# Reading a nanobody interface on a SnoaL-like protein

The target is a bacterial SnoaL-like domain-containing protein: MTAPSKSPLQVVQAQLDAYNAKDIEALLLAYAPDAEQYTLHGALLARGQEQMRERFLVRFGEPDLHARLLNRTVMANVVVDYELITRNFPEGVGTVEMICVYEVAEERIRKASFAVGATRMNTRP

The starting binder is a nanobody of 123 residues: DVQLVESGGGLVQPGGSLRLSCAASGFTGNPYAMGWFRQAPGKEREFIGAIYWDSGRSFYAVSVKGRFTISRDNSKNTLYLQMNSLRPEDTAVYYCAAKEKYSEYIDERFDYWGQGTLVTVSS

Backbone model:
Amino acid sequence: MTAPSKSPLQVVQAQLDAYNAKDIEALLLAYAPDAEQYTLHGALLARGQEQMRERFLVRFGEPDLHARLLNRTVMANVVVDYELITRNFPEGVGTVEMICVYEVAEERIRKASFAVGATRMNTRP
Amino acid sequence: DVQLVESGGGLVQPGGSLRLSCAASGFTGNPYAMGWFRQAPGKEREFIGAIYWDSGRSFYAVSVKGRFTISRDNSKNTLYLQMNSLRPEDTAVYYCAAKEKYSEYIDERFDYWGQGTLVTVSS
């Protein structure tokens, strides 16, 4: 049984949708079994499905978690997302900017690198 | 050396309550965050919830929200898990975990782990 081929853009979009749905199984399916997550400057954050699962499940505990996509650039197998992420910080609900660089191969994210930008505390509507 | 020691596990009937404690020692200062995980036989370890130590703000996995409460006593360096409305599916070994220092990238993996305490929910 053969599923339709997914472009790098479709793979990364599926990851974002699963993240916002807090759907851990769908999220991990967007990643290769041996995928790696890094800081922008190369420090390893997680390798493989077990470490990624732990990281995401902790994050999914945040009740206001949501990643809003502000801009996306696709260059061959590389997708770069600029996101504004609502988080439950120690000080309260706020947002943080992130740039996420995804390398896709074989219809799965093989590597992701993250740069963290400004954090701002929200005034709730 | 950092040590985390859980206590308070035991046998409890469905609908009952139980409070777990985790005594922490060996930190140079306060930890950044502490949390609870559990692992049922044959299952992957599951995140329950965490507390930011200094602010006292906590958050929880959906499966336990509204039933479980995390708190801490800074003077005793002790983390607590209050479990109410217990169900047979809450049966597991419960682990205390700690993250000692903040990272800008907020590494959600915890650095230190306790040995676990068994909670059995059964008639």

The site has three parts. A helical stretch of the target, from R53 to G61, presents hydrophobic L57 and V58 among charged neighbors and faces the nanobody's framework, CDR2 and CDR3. A turn around target P90 meets CDR1 and CDR2. A strand surface bearing target T39, F114 and V116 meets CDR3. Numbering runs sequentially along each chain and follows no antibody scheme.

Every structure and change in binding here is computed, with nothing measured. Each mutant is made from the best design so far, and its edits are kept only if it improves on that design.

## 1. F59→L and E108→R

Binder F59 rests on target V58, G61 and E62, while binder E108 touches target R55 and V58 and forms a salt bridge with R59. Do F59→L and E108→R do anything to binding at all?

Yes, they greatly weaken it in the prediction, and the nanobody has no reliable placement. Arginine may be repelled by the target's arginines, though the lost aromatic ring could matter as much.

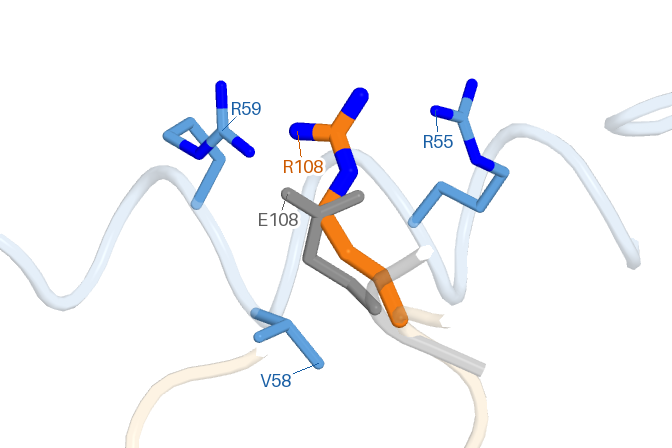
E108→R is shown beside target R55, V58 and R59, with the old side chain gray, the new one orange and target residues blue. Throughout, dashed lines are the polar contacts of just the one model drawn; only those that persist from model to model count as bonds in the text.

## 2. F59→Y

F59→Y adds a hydroxyl to the binder ring lying against target V58, G61 and E62. Is this mutant a stronger binder?

No, it is predicted to be weaker, and its pose is uncertain. The end of the helix may offer a hydroxyl too little room or no good partner.

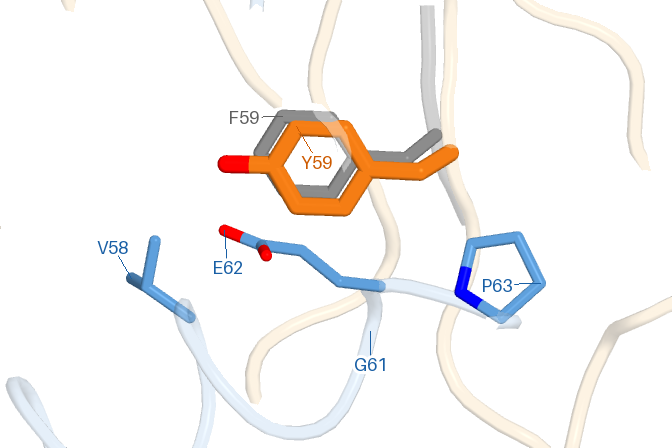
F59→Y is shown with target V58, G61, E62 and P63.

## 3. Y52→E and R57→Q

Binder Y52 lies against target F89 and P90 and hydrogen-bonds to the N88 backbone. Binder R57 bonds to the backbone of target P90 and E91. With Y52→E and R57→Q, does the nanobody lose affinity?

Yes, the computed loss is large, and no convincing pose emerges. Removing both a ring and a long hydrogen-bond donor probably loosens the hold on this turn.

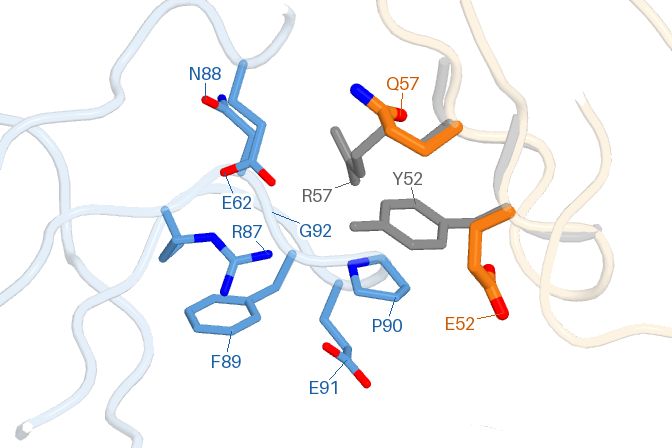
Y52→E and R57→Q are laid onto the earlier pose near target N88 through G92.

## 4. E108→K and R109→I

Binder E108 pairs with target R59, and binder R109 touches target Q51 and R55 while bonding to the L45 backbone. If the best design so far acquires E108→K and R109→I, which way does binding move?

Downward, the prediction says. The new contacts are uncertain, but lysine near target R59 could replace attraction with repulsion, and isoleucine has no side-chain donor.

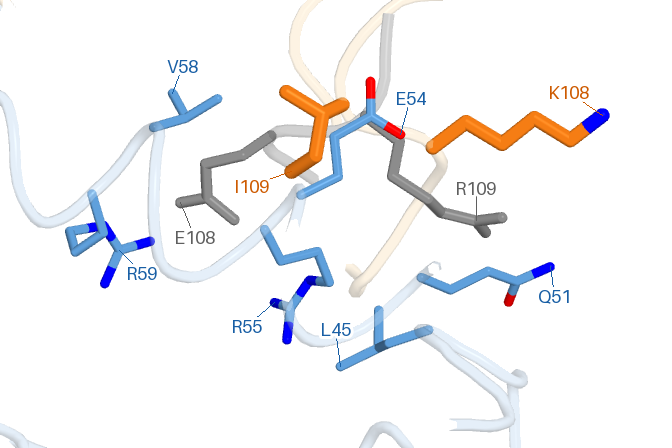
E108→K and R109→I are overlaid on the earlier pose beside target L45, Q51, R55 and R59.

## 5. F59→S and F110→I

Binder F59 and F110 both press against target V58. Do F59→S and F110→I have any effect on binding?

Yes, predicted binding falls sharply, leaving no dependable pose. Shrinking two of the rings around this valine probably strips away hydrophobic cover, though each edit's share is unknown.

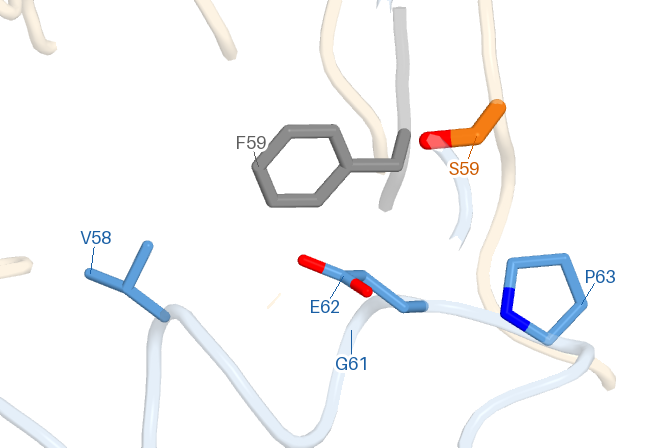
F59→S is shown against target V58, G61, E62 and P63.

## 6. Y52→F and S55→Q

Binder Y52 and S55 hydrogen-bond to the target backbone at N88 and P90, respectively. Does the mutant with Y52→F and S55→Q bind more strongly?

No, it is expected to bind about as well, so neither edit is kept. Both hydrogen bonds disappear, but F52 still covers target F89 and P90, Q55 touches P90, and binder I106 gains contact with target F114. The ring at 52 may matter more than its hydroxyl, or the new packing may offset the losses.

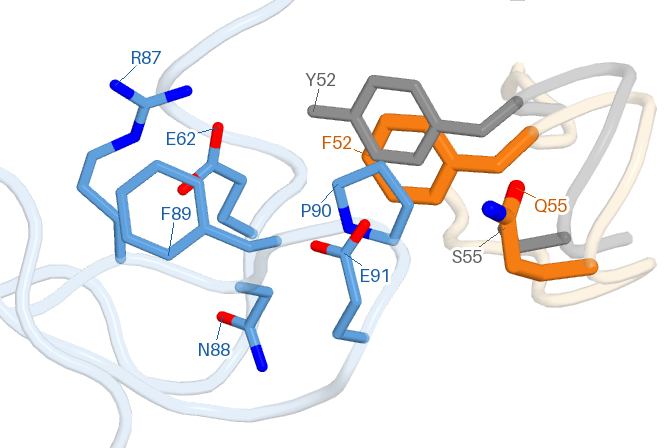
Y52→F and S55→Q are shown around target N88, F89 and P90.

## 7. R57→K

Binder R57 lies along target P90 and G92, bonding to the backbone of P90 and E91. Does R57→K cost affinity?

Yes, modelled affinity drops, and the placement becomes unreliable. Lysine keeps the charge, so the site seems to prefer arginine's flat guanidinium group, which can donate to several backbone oxygens at once.

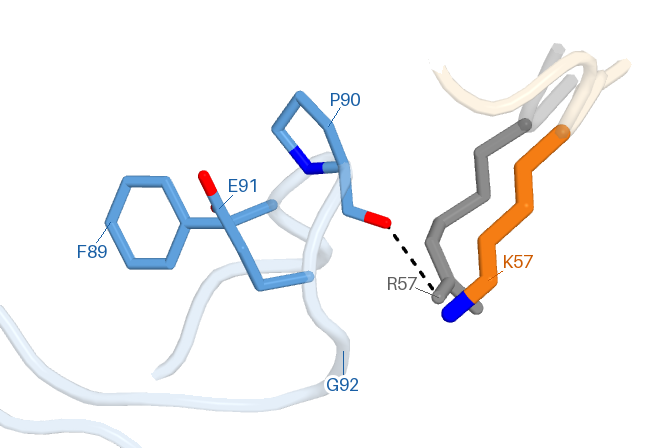
R57→K is shown beside target F89, P90, E91 and G92.

## 8. I106→P and R109→P

Binder I106 only grazes target R55 and R59, while binder R109 reaches target L45, Q51 and R55. Where would I106→P and R109→P take binding?

Far downward, according to the computation, with no trustworthy pose. Proline restricts the backbone and removes its amide hydrogen, so two of them may give CDR3 a shape that this particular sequence cannot seat well.

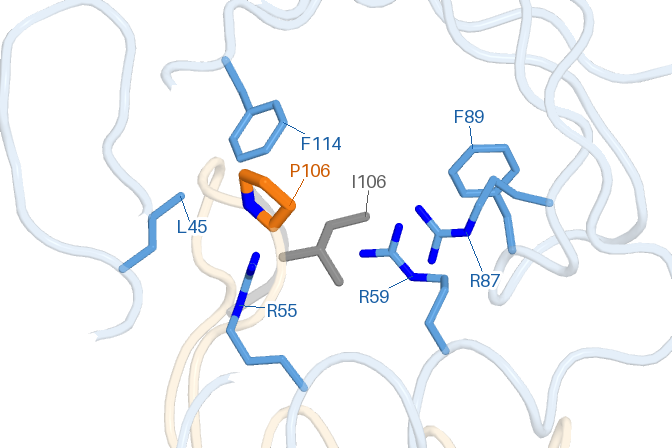
I106→P is laid onto the earlier pose among target R55, R59, R87 and F114.

## 9. E108→D

Binder E108 touches target R55 and V58 and pairs with R59. Does shortening it through E108→D change binding at all?

Not really: the edit is predicted to be neutral and is not kept. D108 loses contact with target R55 but retains V58 and the R59 salt bridge, suggesting that charge matters more than length here.

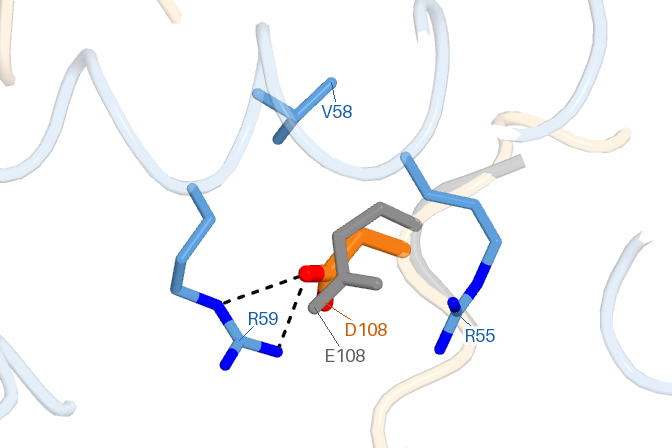
E108→D is shown with target R55, V58 and R59.

## 10. Y52→W and R57→Q

Binder Y52 and R57 together hold the target turn from N88 to G92. Do Y52→W and R57→Q make a stronger binder?

No, the prediction is a weaker one, without a settled pose. Losing arginine could be explanation enough, given the R57→K result, so this says little about tryptophan itself.

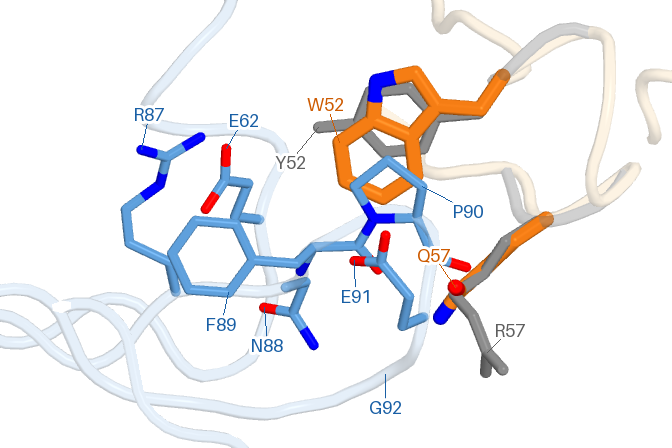
Y52→W and R57→Q are overlaid on the earlier pose near target N88 through G92.

## 11. Y32→F and R109→H

Binder Y32, in CDR1, touches target P90, and binder R109 bonds to the backbone of target L45. Is affinity lost with Y32→F and R109→H?

Yes, a great deal of predicted affinity is lost. Histidine is shorter than arginine and mostly uncharged, and phenylalanine lacks a hydroxyl, but there are no reliable contacts to show which difference matters.

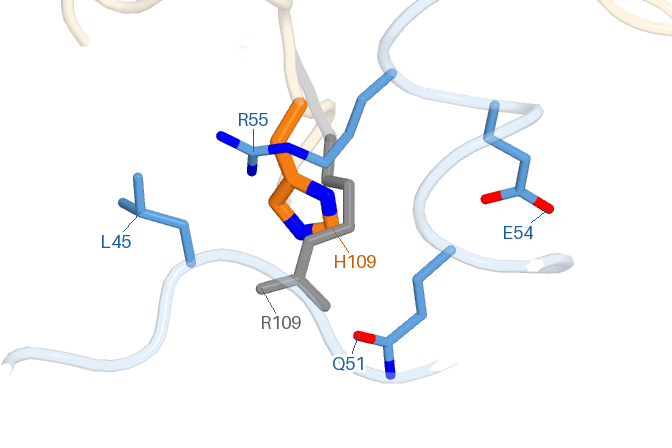
R109→H is shown near target L45, Q51, E54 and R55.

## 12. I106→F and E108→K

Binder I106 sits at the fringe of target R55 and R59, and binder E108 forms a salt bridge with the latter. Suppose the design takes on I106→F and E108→K: which way does binding go?

Downward in the prediction, with the pose unresolved. Every mutant so far with a positive residue at 108 fares worse, which points toward charge repulsion, although each carries a second edit.

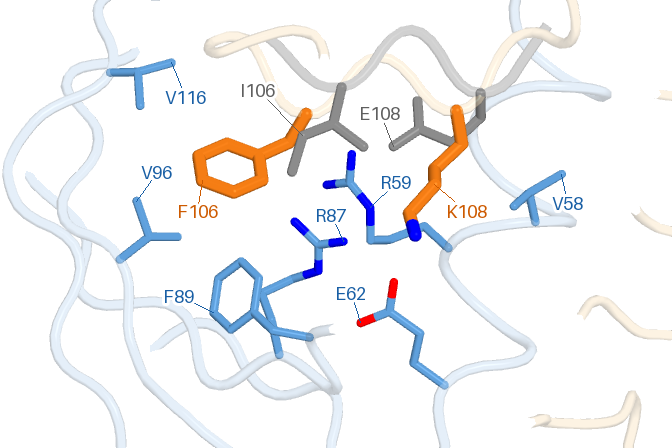
I106→F and E108→K are shown with target V58, R59, R87 and F89.

## 13. S55→T and I106→P

The starting nanobody is still the best design so far. Its S55 bonds to the backbone of target P90, and its I106 skims target R55 and R59. Do S55→T and I106→P do anything to binding?

Yes, they strengthen predicted binding, and both are carried forward. T55 keeps the hydrogen bond and adds packing against target P90, while the P106 backbone bonds to target R55. The salt bridge from binder R45 to target E54 is lost. Threonine's extra methyl and a stiffer CDR3 could each contribute.

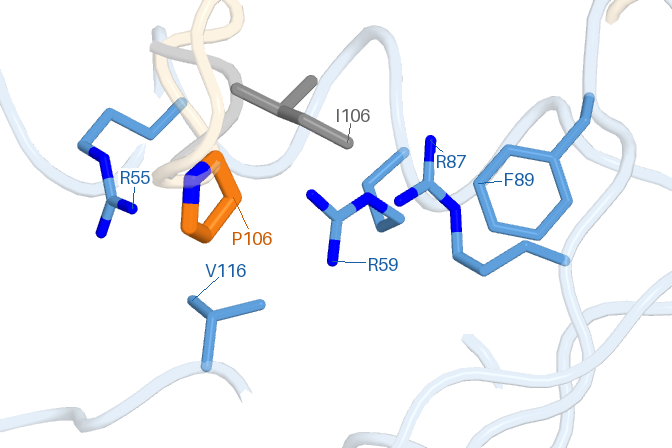
I106→P is shown among target R55, R59, R87, F89 and V116.

## 14. R109→P

In the updated design, binder R109 forms a salt bridge with target E54. Is the R109→P mutant a stronger binder?

Yes, it is computed to be stronger, and the edit is kept. P109 rests on target R55, and binder R45 regains target E54. Binder F47 loses its packing against target G61, as does binder E108 against target R55 and R59. Proline may steady the loop while freeing E54 for the framework arginine.

This sequence differs from mutant 8 only in having threonine at 55, so the fate of the same two prolines depends on a residue in another loop.

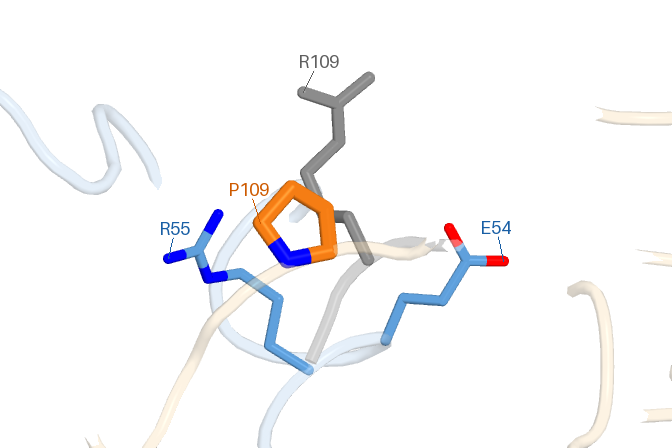
R109→P is shown beside target E54 and R55.

## 15. E104→I and P106→K

Binder E104 touches target V116, while binder P106 now touches target M98 and bonds through its backbone to target R59. Does the mutant with E104→I and P106→K lose affinity?

Yes, predicted affinity declines, and the edits are dropped. I104 still meets target V116. K106 keeps the backbone bond, lies against target Y19, I85 and F114, pairs with E83 and hydrogen-bonds to Y102. These added contacts do not explain the decline, though the cost of burying a charged lysine might.

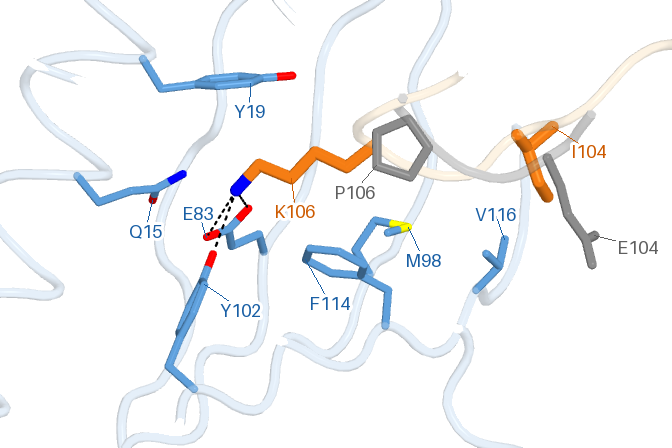
E104→I and P106→K are shown with target Y19, E83, Y102, F114 and V116.

## 16. P106→F and D107→W

Binder P106 contacts target M98 and R59. Binder D107 hydrogen-bonds to target Q37, touches R55 and F56, and bonds to R55 through its backbone. With P106→F and D107→W, which direction would binding take?

Upward, by the prediction, and both edits are carried forward. F106 lies against target R59 and R87. W107 gives up the Q37 hydrogen bond but keeps the backbone one, spreading over target Q37, R55, F56 and F114. Binder R57 also gains packing with target E91. Broad rings likely suit this mix of flat arginine groups and aromatic side chains, though neither edit can claim the gain alone.

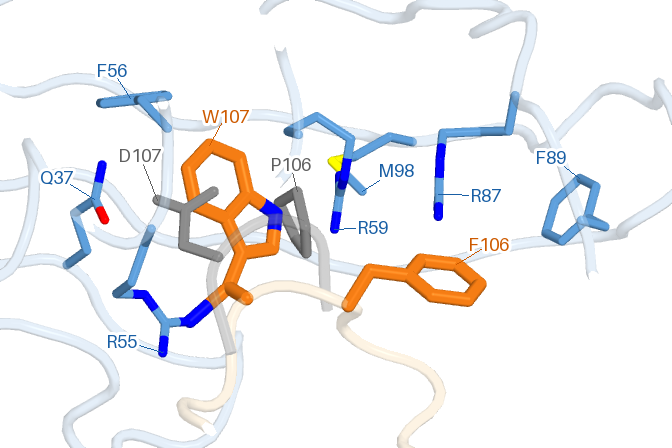
P106→F and D107→W are shown among target Q37, R55, F56, R59 and R87.

## 17. T55→S and Y105→S

Binder T55 touches and hydrogen-bonds to target P90, and binder Y105 spans target T39, L45, F114 and V116. Do T55→S and Y105→S make any difference?

Yes, they severely weaken modelled binding, and no clear pose remains. Serine is probably too small to cover the largely hydrophobic patch under Y105, but the edit at 55 may also contribute.

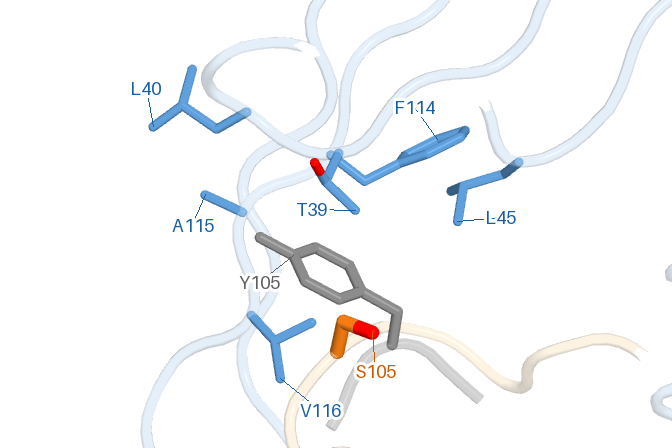
Y105→S is shown over target T39, L45, F114 and V116.

## 18. T55→S and W107→D

Binder T55 sits on target P90, and binder W107 covers target Q37, R55, F56 and F114. Does restoring the original residues, through T55→S and W107→D, give a stronger binder?

No, it is predicted to be weaker, so neither edit is kept. S55 makes the same kinds of contact as threonine. D107 retains the backbone bond to target R55 and gains a salt bridge with R59, but the tryptophan's packing is gone. That loss is a plausible cause, although a cost at 55 cannot be excluded.

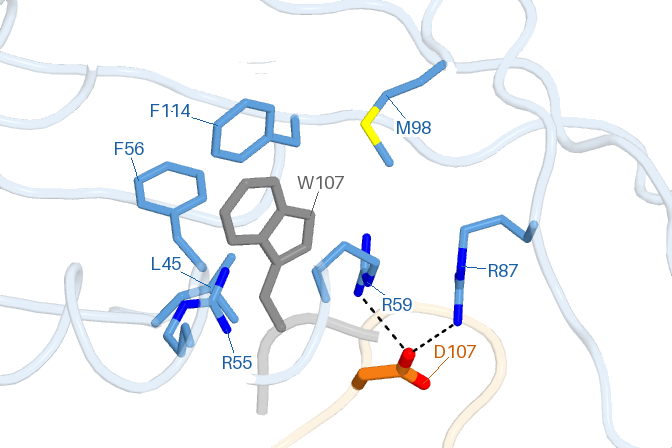
W107→D is shown with target R55, F56, R59 and F114.

## What this target wants from a binder

The best design overall is mutant 16: DVQLVESGGGLVQPGGSLRLSCAASGFTGNPYAMGWFRQAPGKEREFIGAIYWDTGRSFYAVSVKGRFTISRDNSKNTLYLQMNSLRPEDTAVYYCAAKEKYSEYFWEPFDYWGQGTLVTVSS

It carries S55→T, I106→F, D107→W and R109→P. It is predicted to bind far better than the starting nanobody, with moderate confidence in the modelled interface.

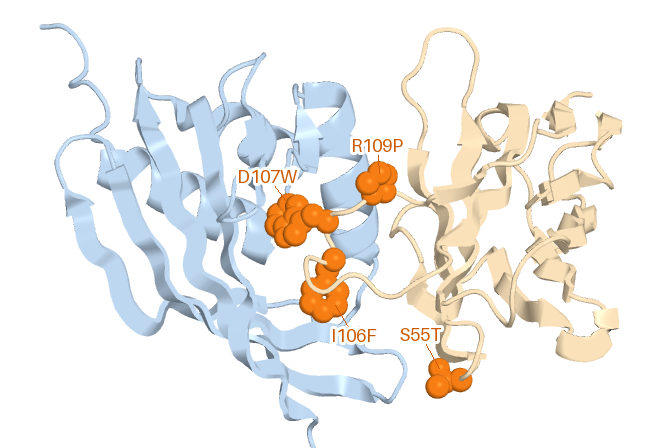
The final complex is shown with the target pale blue, the binder pale orange and side chains that differ from the start as orange spheres.

On the helix, the predictions favor hydrophobic rings around target V58, supplied by binder F37, F47, F59 and F110. Alongside them, binder E44 and R45 pair with target R53 and E54. At the turn around target P90, which binder Y32 also touches, they favor arginine at 57, threonine at 55 and a ring at 52, where the hydroxyl may be dispensable.

In CDR3, they favor an aromatic run: Y105 on the target's strands, F106 against its arginines and W107 reaching its F56 and F114. Proline at 109 is favored once T55 is present, although it is not among the final interface contacts.

The predictions argue against tyrosine at binder position 59 and lysine at 57, conservative as those edits look. With less certainty, because the edits come in pairs, they also disfavor shrinking the rings at 52, 59, 105, 107 and 110, or placing a positive charge at 106 or 108.